The target was a DUF4248 domain-containing protein from Bacteroides stercorirosoris.

Target sequence: MLFHPFSMKKSELALLYFPESTPAVGTNRLMRWVHSCPPLMEELEAAGYHRSQKLLMSRQVSLIIRHLGDP

Starting minibinder sequence: QSEEEEREFRRIMELWREVVERILKEKKERGPGSLSEETRRLAREFMEAARKQAEKADADTAAIMMLLVKRVKRLLSQ

This is the structural model for those sequences.
Amino acid sequence: MLFHPFSMKKSELALLYFPESTPAVGTNRLMRWVHSCPPLMEELEAAGYHRSQKLLMSRQVSLIIRHLGDP
Amino acid sequence: QSEEEEREFRRIMELWREVVERILKEKKERGPGSLSEETRRLAREFMEAARKQAEKADADTAAIMMLLVKRVKRLLSQ
């Protein structure tokens, strides 16, 4: 709790990337994109990422944006 | 203390989602430049809260808050 208090839902990040999609469709699209990028997955896993998560820590969100680009 | 900060971040995220959804819906239904005053007020409330929290946050969180603000500003512009 003292570190990284901010967390964002995958569906919230998906809304940033795909604002016209439903939460479910946008999330699936975003996460397929993320999971298909081996360098990003390596960094995410090193930052504690698991595919079953619903929430992303701020560091994990930053890594995604760095690799996929600004939404 | 950090629990109150987490609650405030959750509130900011809820505001952001509501603002984005309202803007997109109103633009689709009424055309560009037709945003309601309530939507504009909520957008201002969101941006003020997000900027305030970004000043206190770690670098990753601050950058994310400012991206959310940037998205709303872009959506508000005609």

All structures and outcomes reported here were predicted by a structural model and, however plausible, were not verified by measurement.

The first step made the edit R17Y in helix 1 of the binder, where the arginine formed a salt bridge with target E12 while lying near the like charge of target K9. With the starting design as the point of comparison, the predicted outcome was a loss in binding. The binder adopted a different pose, in which the tyrosine rested against target C37 and P39 and hydrogen bonded to H67. A bulky ring may have been poorly suited to the charged surface around E12, and the starting design remained the current lead.

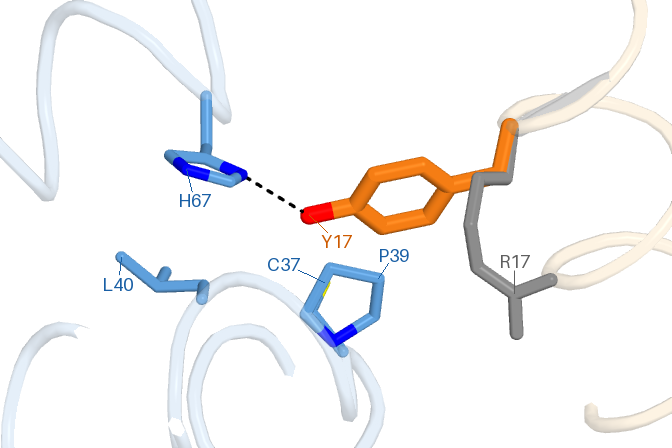
R17Y near target C37, P39, L40 and H67, with the old binder laid onto the new pose, the old side chain in gray, the new one in orange and target residues in blue. Only one of the repeated predictions is pictured each time, with dashes for its possible hydrogen bonds; a bond that most other predictions lack is treated as absent in the text.

The next edit, R10K, replaced another helix 1 arginine that formed a salt bridge with target E12. The modelled interaction with the target suffered greatly. The variant could not be placed with confidence, so its contacts offered no explanation. Lysine retains the positive charge, which suggested that the reach or broad hydrogen-bonding head of arginine also mattered.

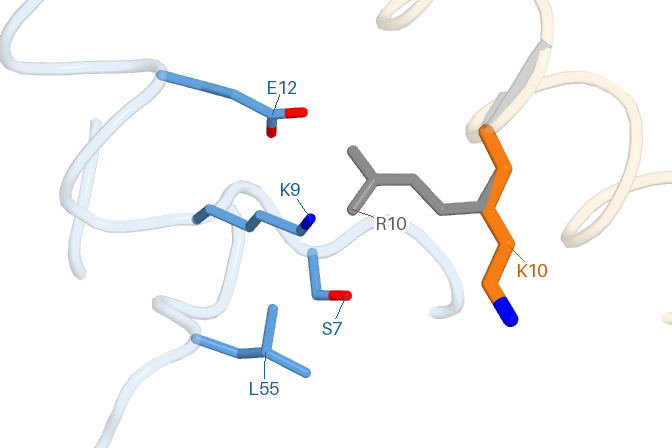
R10K near target S7, K9, E12 and L55, with the variant laid onto the earlier design's pose.

F9Y added a hydroxyl group to a helix 1 ring that lay against target P5 and F6. Next to the current lead, this variant was predicted to bind far better, and it became the new lead. The tyrosine kept the contact with F6 but not with P5, while the bridge from binder R10 to target E12 and the contact of binder L68 with target M8 both disappeared. These changes did not explain the gain, although a ring with a polar tip may suit a partly exposed position.

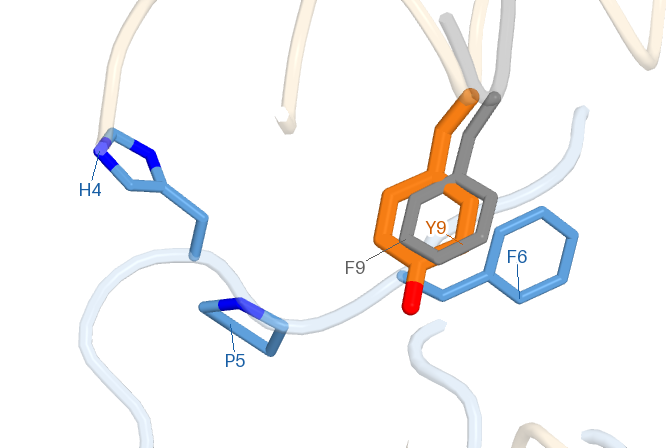
F9Y beside target H4, P5 and F6.

In helix 3, L67W enlarged a leucine that, in the current lead, touched target P71. In the model, the variant engaged the target far less strongly than the lead did. The pose shifted, with the tryptophan meeting target Y17, F18, W33, D70 and P71 and hydrogen bonding to the backbone of Y17. Meanwhile, binder E6 lost contact with target H4, and binder M13 and W16 with target E12. The large ring appeared to find its new partners at the expense of the seating of helix 1.

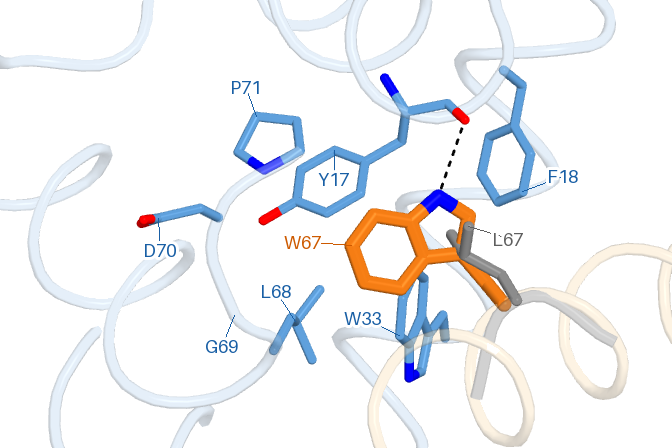
L67W among target Y17, F18, W33, D70 and P71, with the old binder laid onto the new pose.

L67R gave the same leucine, next to target P71, a longer and positively charged replacement. On this prediction, the edit would make binding weaker. The arginine touched target D70 and P71 and formed a salt bridge with D70, while binder R17 gained contact with target L15 and binder L68 with target M8. The added contacts did not account for the decline. Possibly an exposed salt bridge was a poor exchange for the compact nonpolar surface of leucine.

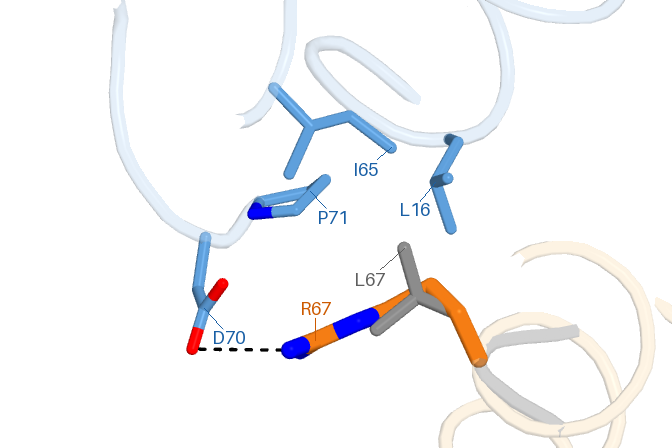
L67R near target L16, I65, D70 and P71.

R17N shortened and neutralized the helix 1 arginine that leaned on target E12, paired with its charge and sat near target K9. Against the current lead, the computed outcome for binding was a wash, and the edit was not kept. The asparagine still touched E12 and hydrogen bonded to it, although binder E6 lost contact with target H4. The salt bridge thus seemed dispensable, perhaps because a small neutral partner could satisfy E12 without being repelled by K9.

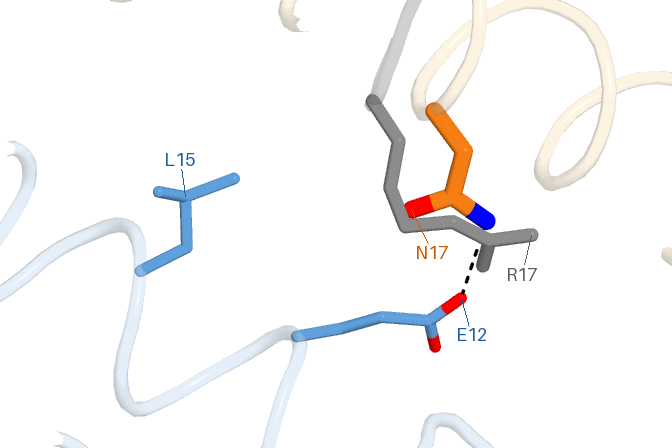
R17N beside target E12 and L15.

L67E placed a negative charge where the helix 3 leucine met target P71. The predicted interaction suffered severely, and no reliable binding arrangement emerged. Repulsion from the nearby target D70 was one plausible cause. Since tryptophan and arginine had also done poorly, the broader inference was that this position preferred a nonpolar side chain of moderate size.

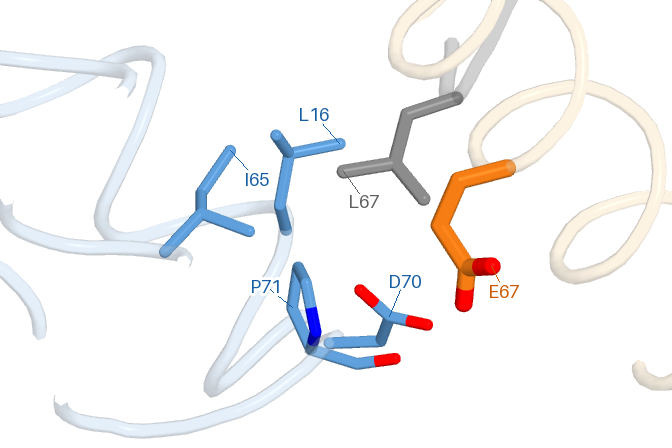
L67E near target L16, I65, D70 and P71.

The following step, R71D, changed a helix 3 arginine that lay against target L16 and hydrogen bonded to the backbone at target L16 and P71. Next to the current lead, the variant was expected to bind much worse. The aspartate still touched L16, but the hydrogen bonds were gone and the pose shifted. Binder M13 left target F6 and M8, and binder E6 moved from target H4 to P5. New contacts, including a hydrogen bond from binder Y9 to the target S7 backbone, did not compensate. Arginine can donate hydrogen bonds to backbone carbonyls whereas a short carboxylate cannot, so the edit probably removed an anchor.

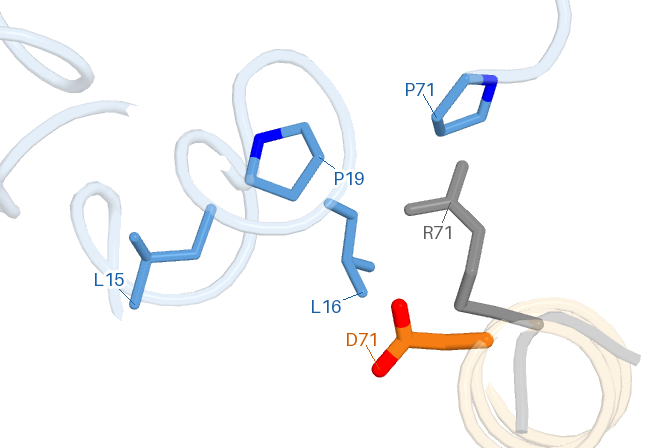
R71D near target L15, L16, P19 and P71.

D60Q altered a helix 3 aspartate that nestled against target S58, R59 and S62, forming a salt bridge with R59 and a hydrogen bond with S62. The variant was predicted to engage the target far less strongly than the current lead did. Its position on the target was too uncertain for contacts to be read. Glutamine is both neutral and longer, so it would be expected to forfeit the charge pair and might also overreach the serine.

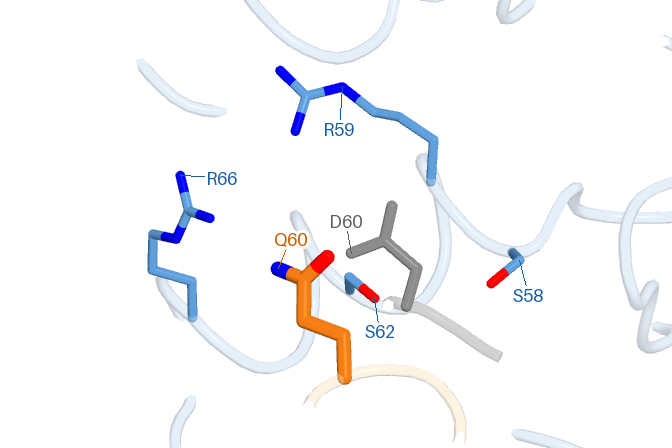
D60Q near target S58, R59, S62 and R66.

M13F put an aromatic ring in place of the helix 1 methionine that fitted against target F6, M8 and E12. On this prediction, the edit would make binding much weaker. The model did not settle on a dependable complex. Because both residues are hydrophobic, shape was the likelier difficulty: methionine can bend between its neighbors, whereas the phenylalanine ring is broad and rigid.

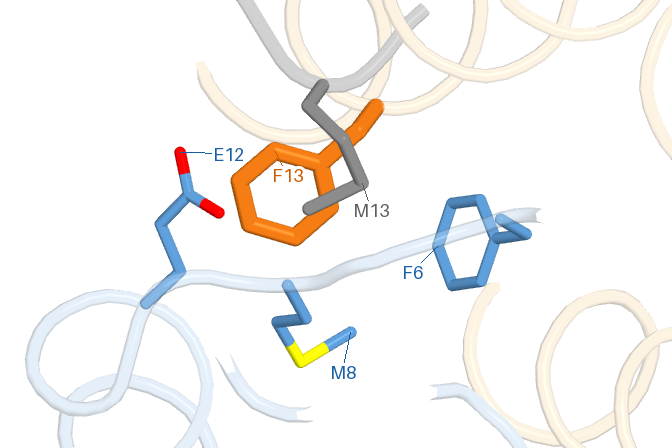
M13F near target F6, M8 and E12.

D60G removed the helix 3 side chain that had engaged target S58, R59 and S62. Relative to the current lead, the predicted outcome was a large loss in binding. The glycine only grazed S62, leaving neither the salt bridge nor the hydrogen bond, and it may also have loosened the helix. Together with the glutamine result, this pointed to a need for a short, negatively charged residue here.

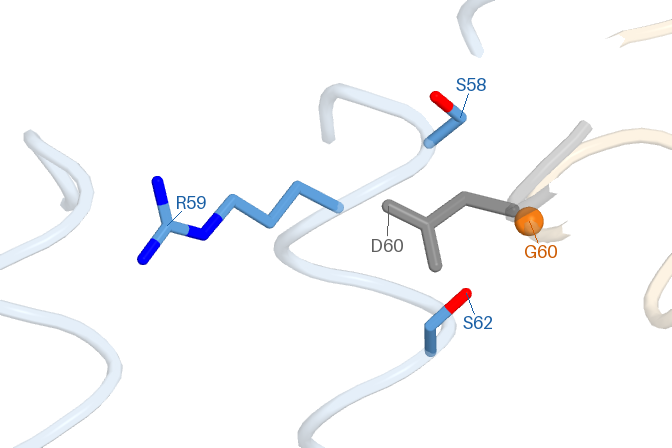
D60G beside target S58, R59 and S62.

R17H introduced an imidazole ring at the helix 1 arginine that paired with target E12 near target K9. The computed interaction with the target suffered. Like asparagine, the histidine touched E12 and hydrogen bonded to it, but binder M13 lost contact with target M8 and E12, and binder W16 with E12. The hydrogen bond alone was evidently insufficient. Both rings tried here had fared worse than arginine or asparagine, which suggested that a ring disturbed the fit of neighboring residues.

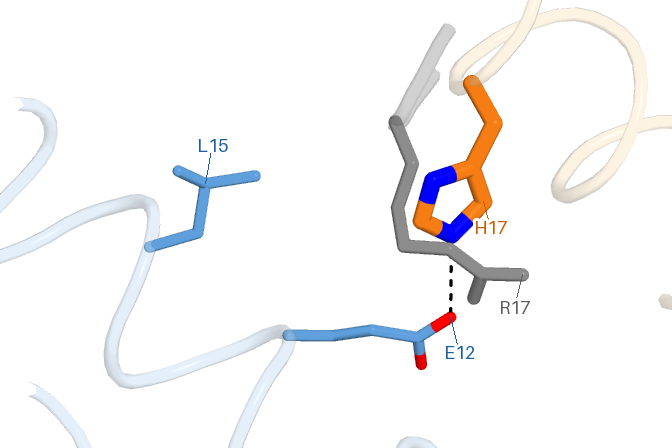
R17H beside target E12 and L15.

In helix 3, L68Y replaced a binder leucine that rested on target L16. Next to the current lead, the variant was predicted to bind far worse. No trustworthy pose was obtained, so the reason could only be surmised. A longer ring bearing a hydroxyl group may have crowded a nonpolar site that leucine filled comfortably.

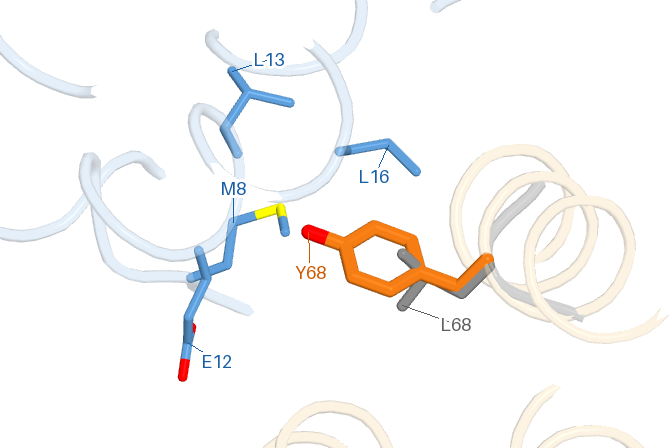
L68Y near target M8, E12, L13 and L16, with the variant laid onto the earlier design's pose.

E6A trimmed a helix 1 glutamate that touched target H4. In the model, the variant engaged the target more strongly than the current lead did, and it was carried forward with F9Y as the new lead. The alanine lay against target P5, and binder E5 and Y9 also gained contact with that proline. A small, helix-favoring side chain probably allowed this end of the helix to settle against the target's N-terminal loop.

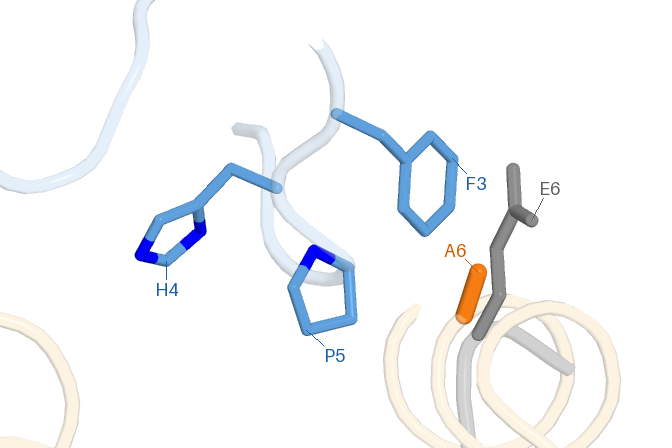
E6A near target F3, H4 and P5.

R10E reversed the charge of a helix 1 arginine that, in the current lead, again formed a salt bridge with target E12, and also hydrogen bonded to the target S7 backbone while lying near target K9. On this prediction, the edit would make binding weaker. The glutamate made no lasting contact with the target, and binder A6 lost contact with target P5. Any attraction to K9 was apparently outweighed by the loss of the arginine's bonds and by possible repulsion from E12.

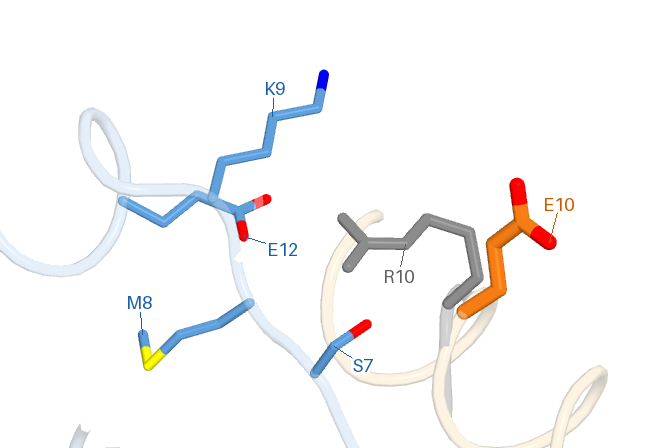
R10E near target S7, M8, K9 and E12.

Y9W enlarged the helix 1 ring that lay on target P5 and F6. With the current lead as the reference, the predicted outcome for binding was about even, and tyrosine was retained. The tryptophan kept both contacts. Elsewhere, binder R10 and L68 gained contact with target K9 and M8, respectively, and binder L67 moved from target P71 to I65. The position seemed to have room for a larger ring. Tyrosine and tryptophan both carry a hydrogen-bond donor that phenylalanine lacks, though no contact confirmed that this mattered.

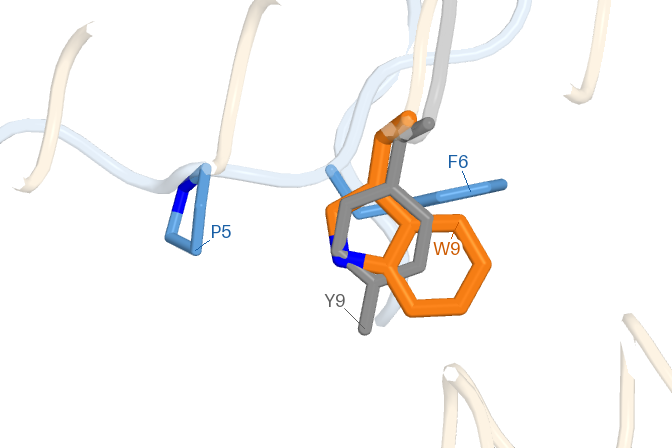
Y9W beside target P5 and F6.

R74Y changed a helix 3 arginine that only brushed target P71. The modelled interaction was essentially unaffected, and the current lead stood. The tyrosine found no consistent partner on the target. This position probably lay too far toward the rim of the interface for the exchange to matter.

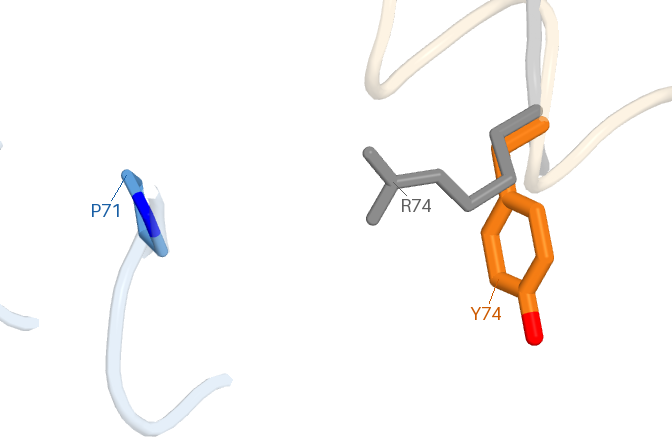
R74Y near target P71.

R10K was then tried in the binder carrying E6A and F9Y, where the arginine bonded to the target S7 backbone and to E12, close to K9. Next to the current lead, the variant was predicted to bind worse. The lysine held no stable contact, and binder E5 and A6 both lost contact with target P5, although binder L67 gained one with target I65. The penalty was milder than in the starting design but ran in the same direction. Positive charge alone seemed inadequate, probably because the guanidinium group of arginine could span both S7 and E12.

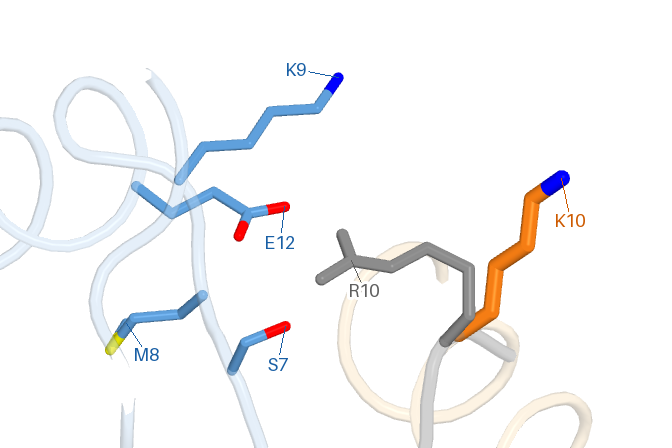
R10K near target S7, M8, K9 and E12.

M13Q substituted a polar side chain of similar length for the helix 1 methionine set against target F6, M8 and E12. The variant was predicted to engage the target far less strongly than the current lead did. The glutamine kept F6 and hydrogen bonded to the target S7 backbone, but no longer touched M8 or E12. Binder E5 and A6 lost target P5 and binder W16 lost target L15, despite new contacts for binder L67 and L68. Taken with the phenylalanine result, this implied that the site needed both flexibility and nonpolar character.

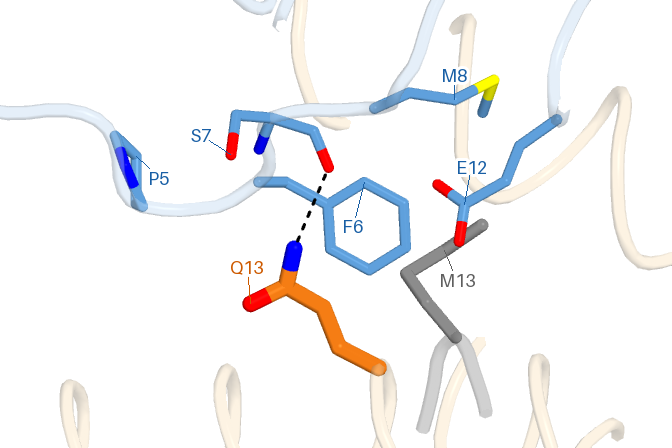
M13Q near target P5, F6, S7, M8 and E12.

The best design overall therefore carried F9Y and E6A. It had a confidently modelled interface and was predicted to bind far better than the starting design.

Final sequence: QSEEEAREYRRIMELWREVVERILKEKKERGPGSLSEETRRLAREFMEAARKQAEKADADTAAIMMLLVKRVKRLLSQ

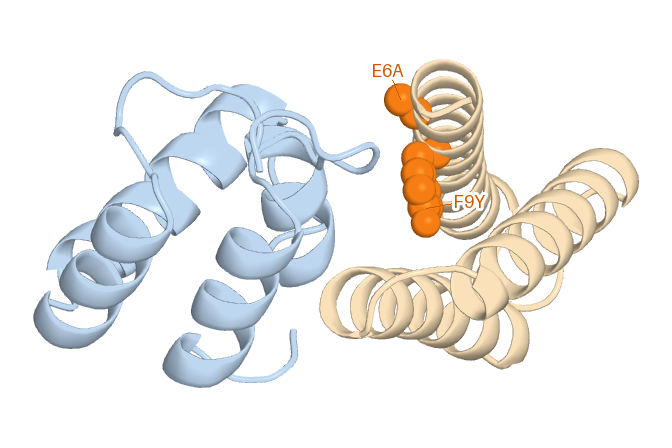
The final complex, with the target in pale blue, the binder in pale orange and the side chains that differ from the start as orange spheres.

Taken together, the predictions favored a binder that covered the target's nonpolar patch around F6, M8 and L16 with closely fitting side chains. This meant a flexible methionine at binder position 13 and leucines at 67 and 68, where aromatic, polar or charged replacements fared poorly whenever tried. Binder W16, T61, I64 and M65 also lined this patch, although they were never edited. Against target P5 and F6, the model preferred a small alanine at binder position 6 and tyrosine or tryptophan at position 9.

The predictions also favored specific polar anchors: binder R10 for target E12 and the S7 backbone, binder D60 for target R59 and S62, and binder R71 for the backbone of target L16 and P71. Binder position 17 accepted arginine or asparagine, and the peripheral position 74 accepted arginine or tyrosine. The changes to avoid, on this evidence, were removing or reversing the anchoring charges, substituting lysine for R10, placing rings at binder positions 13, 17, 67 or 68, and giving up a good nonpolar fit for an extra hydrogen bond or salt bridge.